A helical minibinder against UniProt Q56419

The target is the protein with UniProt accession Q56419, or a domain of it. Its site combines helices near the amino terminus, where aliphatic side chains mix with charged ones, and several loops bearing arginine and proline.

Target sequence: MEGRTLEEVQEEVFKRHGVLVPKKELEDLAKALEEAGLLLTEKVEARLKEEEEKLKRERPMRLAGLSYPEGEREARAFLEAFRASYPGEGEEARVLLMPHLEPSRVPEVYGAALAALEKTPPPERIYLVGVAHRPLKEKAAALPVPFQTPFGPALPDLPALQALDALLPFELFNTPLAFREEHSLELPLFFLKGRFPEARVLPLLVARRSPELGEALKVVLRDFPGLLVLAVDLSHVGPRFGDTPLTRTLAEEARRRDLGFLERLAEGEPEAALAFLGANPTRIDGVEVVASLLPLLRERKGKVLAHRLDLEAPTLSAVGAGTLVL

The starting binder has four helices and 104 residues: SMEEKIRELAEKLAKLAQELAELAAQGEDPEELEKKMEEFIRVVLELYELTKEENNPEAEYWLEMTIELVWEFLDAFREGNVEDAVEELMYIAEAAEFLAEALS

Predicted complex (target, then binder):
Amino acid sequence: MEGRTLEEVQEEVFKRHGVLVPKKELEDLAKALEEAGLLLTEKVEARLKEEEEKLKRERPMRLAGLSYPEGEREARAFLEAFRASYPGEGEEARVLLMPHLEPSRVPEVYGAALAALEKTPPPERIYLVGVAHRPLKEKAAALPVPFQTPFGPALPDLPALQALDALLPFELFNTPLAFREEHSLELPLFFLKGRFPEARVLPLLVARRSPELGEALKVVLRDFPGLLVLAVDLSHVGPRFGDTPLTRTLAEEARRRDLGFLERLAEGEPEAALAFLGANPTRIDGVEVVASLLPLLRERKGKVLAHRLDLEAPTLSAVGAGTLVL
Amino acid sequence: SMEEKIRELAEKLAKLAQELAELAAQGEDPEELEKKMEEFIRVVLELYELTKEENNPEAEYWLEMTIELVWEFLDAFREGNVEDAVEELMYIAEAAEFLAEALS
């Protein structure tokens, strides 16, 4: 590809990924960066340092008024509307897999999670394991601070978090900034806190497979029992994710891969679920979470309650979301 | 090897992202900044082409994160938020370093 003009690169991006990156936008970006000038990186660094210090005390809401209501009354009505969008009954969960996709895109999948929570005795604590969308300094991280919600602060389970940190070969409290905008924790937490207002939380992120995390959590869960929540999305297909444009055939294949993966997890066979993905190529953003938590998923049988492949017509792309109880 | 080529391109992407942020801060050569942007996009596309032929879930995860961060970078620019755009370049550099590490 050497020697191509900017216009040729732009056309290739459009053809291969369904994304137009006009030369004009690249020129405007270059000019804006130049005009921002000498102090921009120092200003960004100072802002990040200030936000990092704030995150050592609390994690504020970032998606209130965008993905869910800011006021408590409206937030409770929102929860009930989502529960109503799933007409089925849940089942008791010791492990819950639920999405972190925008809730309005997959309401019945979140409704299925709420149905499961209705059947689940209120836990003392929730191990909420999300997917890092920013790099972490280690394979995994936690933030041992209150997370704000419309239902009040979700308080950290400090003894359980400290016990987990002590068992790991790396510092667990390592990347506060990665939590600043992390929707894979904030969106599921809204639903969890709304149903279990007294539960403490272990807010965890996985960036890279960490078998050590799964082994440590197995130990911590014996001393600090609670609900384990895997806050993961499923297949990512189409040009938004660097793939070919979505067709009806590819969408059906993605749906089959998602369900095949979830069904193998439901049979207590997480290694088989991962092997199934290797034989059926797919882009699942939760793979690192499942691969890290194998000791907690083995031999635990359950049920798939819901699935949707959310189609994004403008980008010819889709994201899968599911609810699984174990 | 194929893995060595991908690793070298990931390291190059990390360096390009850092250089884009630094060039903007120094403001020395607008034509050089535009040239670096063009090369940055070319490397992203080449990385994506090559890793599609690899069955390496960890590398594929970091490539998907890099692509998502590129989208966040472009969205920040379209909204006129240059500070956030520079921040995304810093995250892109880190994700590309992890991609290279996954292939080592």

All structures here are computed rather than measured, and each change in binding reflects how a predictive model rates that mutant's interface. Target residues are always labelled as such; all others belong to the binder.

The first mutant combines A24Y, R42Y and L45Y, and modeling suggests that it loses affinity. In the starting design, loop residue A24 rests against target L33, while R42 and L45 in helix 2 have no consistent partner. The mutant cannot be placed reliably on the target, so crowding by the tyrosines is only a possibility.

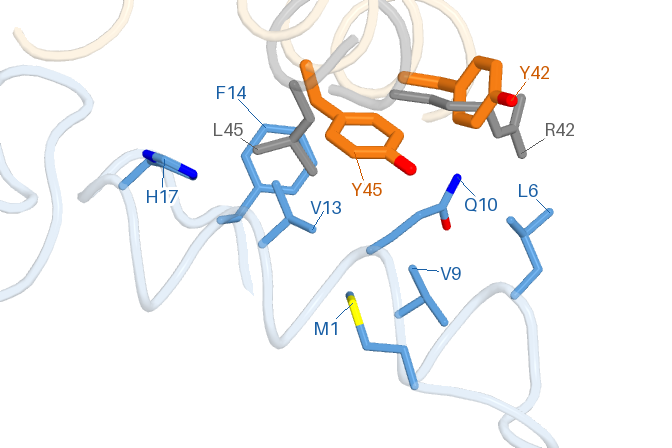
L45Y and R42Y near target L6, V9, Q10 and V13, with old side chains gray, new ones orange and target residues blue. In every panel, a dashed line is a polar contact in that particular model; the text counts only contacts that most of the models share.

The loop swap A25M appears inconsequential for predicted binding. Methionine keeps alanine's backbone hydrogen bond to target L38 and adds packing against target G37, L38 and T41. The extra contact brings no evident benefit, and the starting design stays.

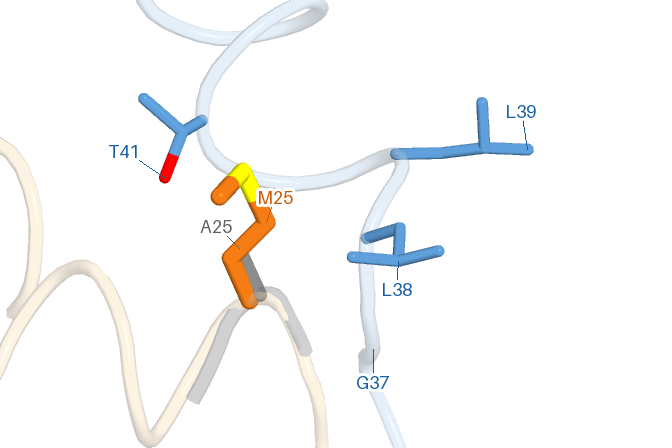
A25M beside target G37, L38, L39 and T41.

Grafting E54K, M65Q and F98W onto the starting design loosens its predicted grip. Beforehand, loop residue E54 has no regular contact, M65 in helix 3 lies across target H133, R134 and P135, and F98 in helix 4 meets that same proline. Glutamine may cover this surface less well, but the mutant's placement is uncertain and no swap can be singled out.

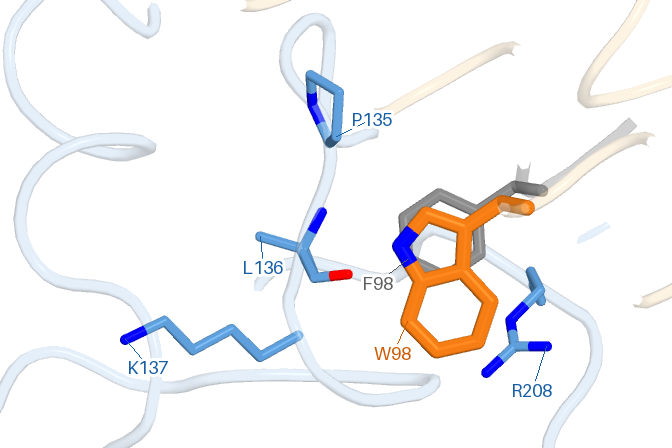
F98W with target P135, L136, K137 and R208.

I'd call the combination of E54M, E88L and F98M a large winner for predicted binding. In helix 4, L88 gives up a salt bridge and only grazes target R134, while M98 loses the contact with target P135. Position 54 still has no partner. The binder shifts, however, and helix 2 gains a salt bridge from E38 to target K23 and packing from I41 to target V21. The benefit may come from this reseating. All three swaps are carried forward in the best design so far.

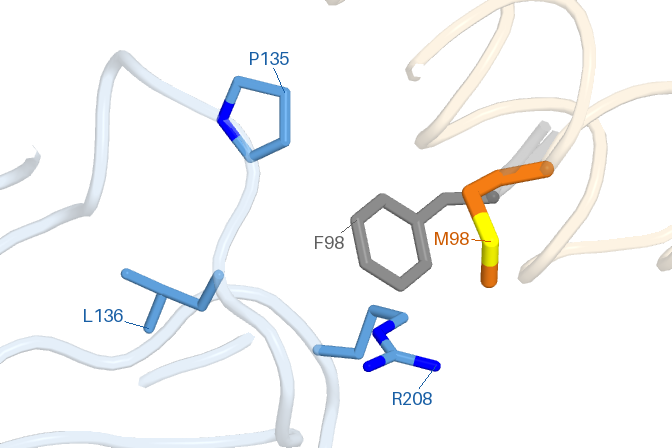
F98M with target P135, L136 and R208.

Modeling suggests that, upon E64Q in helix 3, the binder gains affinity. Glutamine still lies against target R283 but gives up glutamate's salt bridge to it, while nearby E68 gains contact with target F241. A neutral amide may cost less to withdraw from water than a carboxylate does. The swap is kept.

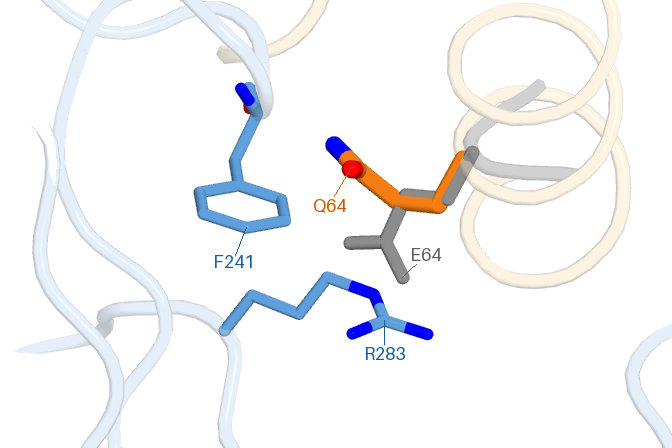
E64Q beside target F241 and R283.

The pair M54K and M98R appears detrimental to predicted binding. Position 54 remains without a partner. R98 reaches the backbone of target L136 with a hydrogen bond, but also brings its positive charge close to target R208. Repulsion may outweigh the new bond, although the lysine could equally be responsible.

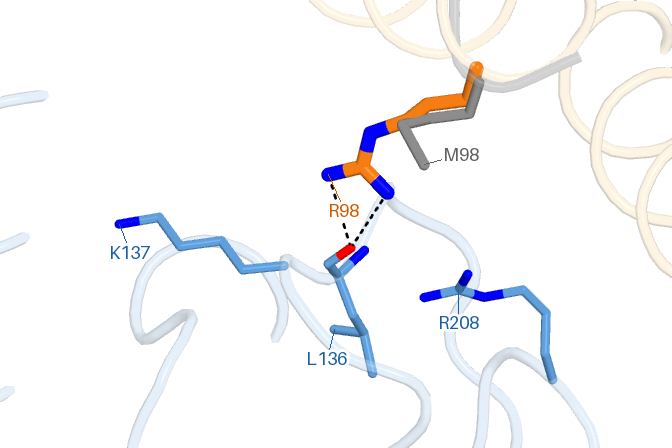
M98R with target L136, K137 and R208.

Adding Y48W and F77E to the best design so far weakens its modeled hold. In helix 2, Y48 nestles among target V13, H17, V19, P239 and G242 and hydrogen-bonds to the proline's backbone. Tryptophan loses that proline and bonds to target G242 instead. In helix 3, F77 covers target D28, L29 and A32, whereas glutamate holds only the leucine, adding a bond to its backbone. Either loss of packing could explain the decline.

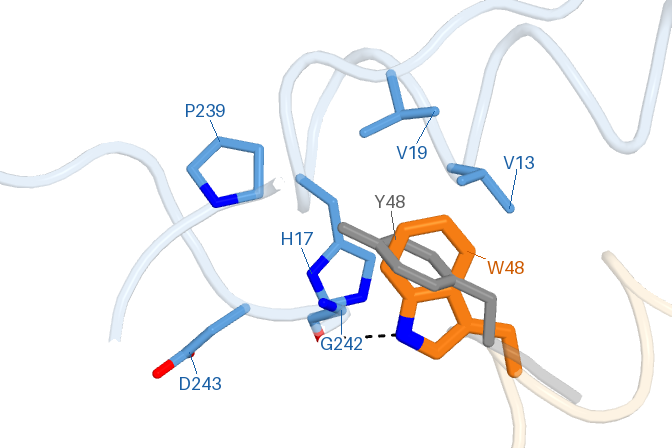
Y48W among target V13, H17, V19, P239 and G242.

I'd call K35E with M54K a heavy loser for predicted binding. Neither position 35, in helix 2, nor position 54 holds the target before or after. Elsewhere, A21 loses its hydrogen bond to target T41 and M37 leaves target L29. The swapped residues' own contacts do not explain so large a drop.

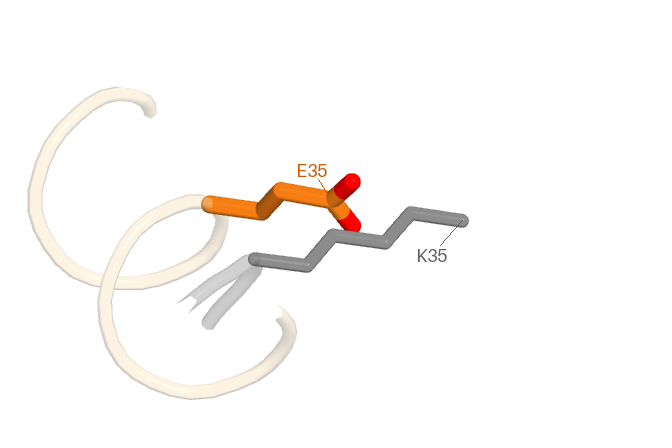
K35E, with no target residue close enough to be drawn.

Modeling suggests that A25G and M37L together bring a slight gain in affinity. Glycine trades alanine's contact with target T41 for a backbone hydrogen bond to target L39. In helix 2, leucine keeps methionine's contact with target L29 and adds target A30. A more pliable loop or a snugger aliphatic fit may be responsible, and both swaps join the best design so far.

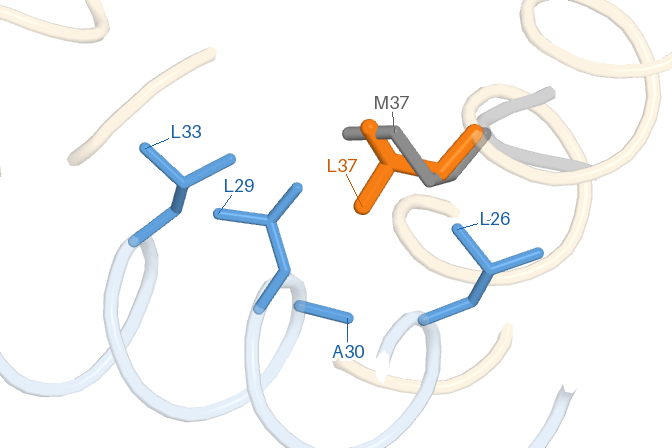
M37L facing target L26, L29, A30 and L33.

The mutant with L45V and V82L appears unchanged in predicted binding. Valine at 45 keeps target Q10 and V13 and exchanges target V9 for F14. In helix 4, leucine settles against target A32, which V82 only brushes. Both positions seem to tolerate a change in aliphatic size, unless the effects cancel. Neither swap is kept.

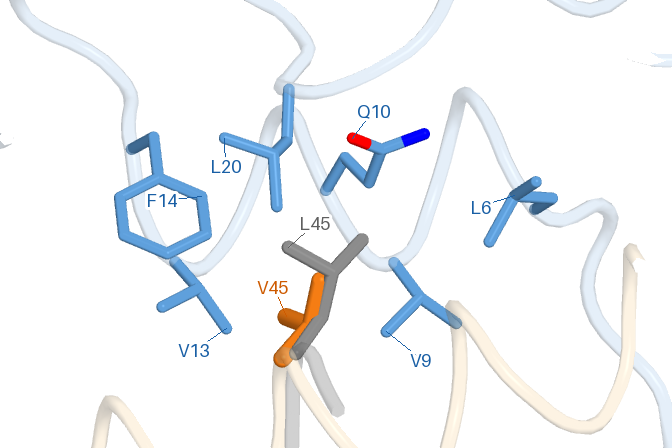
L45V facing target V9, Q10, V13 and F14.

Grafting M54K and M65L onto the best design so far loosens its predicted grip. Leucine retains target H133 and P135 but loses methionine's contact with target R134. K54 again finds no partner, and the bond from A21 to target T41 again disappears. Leucine's shorter reach may matter, but the recurring lysine is also suspect.

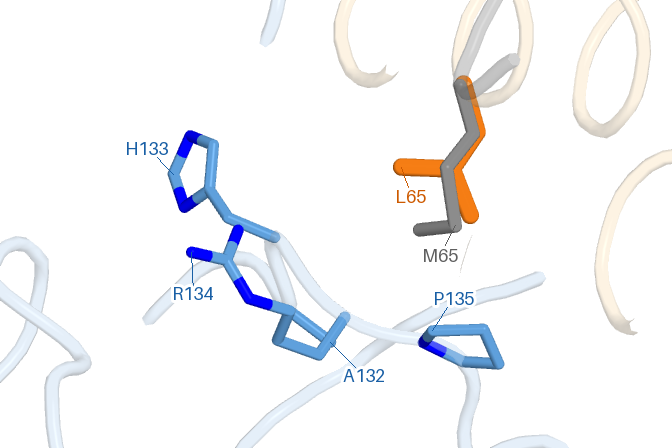
M65L beside target A132, H133, R134 and P135.

I'd call Q64N neutral for predicted binding. The shorter amide still touches target R283 but lacks the hydrogen bond that glutamine now makes to the backbone of target F241. That bond seems dispensable, consistent with neutrality mattering more than length here. Q64 stays.

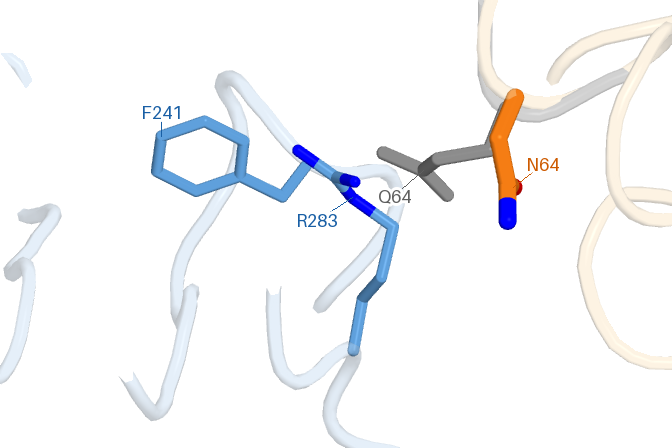
Q64N beside target F241 and R283.

Modeling suggests that, upon L33I, L69M and L74M, the binder loses affinity. In helix 2, isoleucine extends leucine's contact with target E34 to target A30 and L33. In helix 3, M74 meets target V21 more firmly, but M69 only skims target R134, against which L69 rests. That weakening, or the lost contact between I41 and target L26, may outweigh the gains.

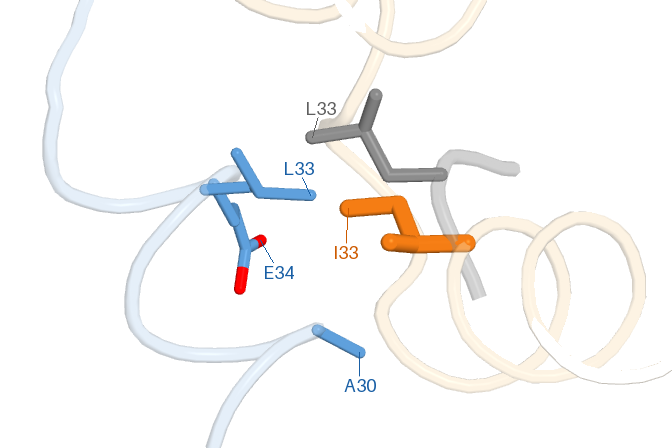
L33I facing target A30, L33 and E34.

The pair E34K and L74M appears to make little difference to predicted binding. In helix 2, lysine turns a like-charge approach to target E27 into a salt bridge, but sits near target K23, perhaps exchanging one repulsion for another. Position 74 stays at the margin, near target V21. Neither swap is kept.

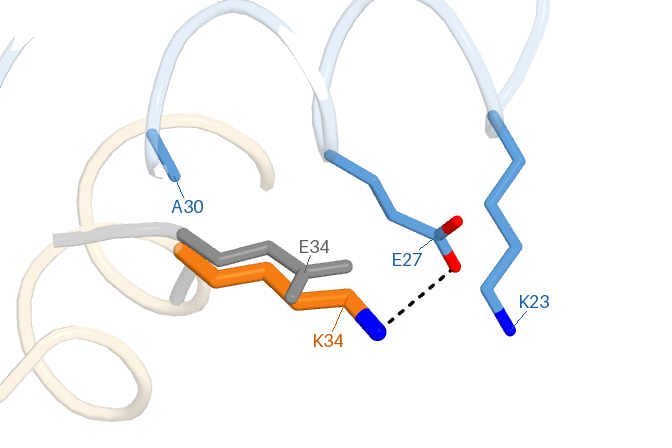
E34K with target K23, E27 and A30.

The best design overall carries A25G, M37L, E54M, E64Q, E88L and F98M, and is predicted to bind far better than the start.

Final sequence: SMEEKIRELAEKLAKLAQELAELAGQGEDPEELEKKLEEFIRVVLELYELTKEMNNPEAEYWLQMTIELVWEFLDAFREGNVEDAVELLMYIAEAAEMLAEALS

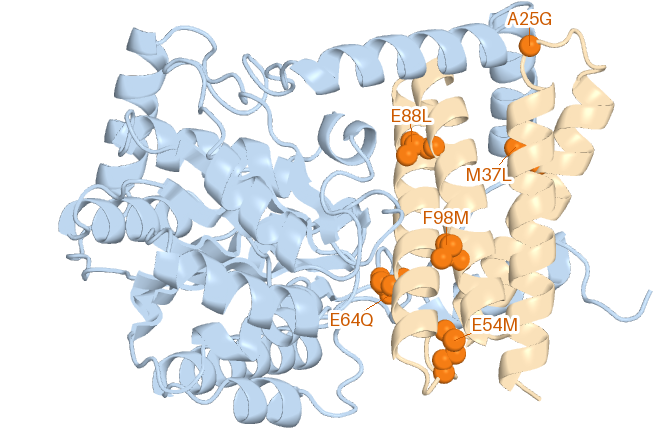
The final complex, with the target pale blue, the binder pale orange and side chains that differ from the start as orange spheres.

The predictions favor a binder that lays a nonpolar strip along the target's amino-terminal helices: aliphatic residues at 33, 37, 41 and 45, aromatic F73 and F77, and V86 and M90 against target V44. Y48 and W71 combine ring packing with hydrogen bonds to the backbone of target P239 and R240, respectively. W62, M65, L69 and Y91 cover the loop around target R134 and P135. Acidic residues answer the surrounding arginines, with E46 and E49 at target R4, E68 at target R283, and E83, D84 and E87 at target R47. Many of these roles rest on the modeled structure alone.

Among the swaps, the predictions favor a neutral amide at 64, the group M54, L88 and M98, and, slightly, G25 with L37. They disfavor replacing Y48 and F77 together with tryptophan and glutamate. Every mutant that puts lysine at 54, replaces M65 or brings arginine to 98 is also predicted to bind worse, although none of these changes is tested alone. An added salt bridge or hydrogen bond is no assurance of better predicted binding here, and the largest gain accompanies a shift in how the whole binder sits.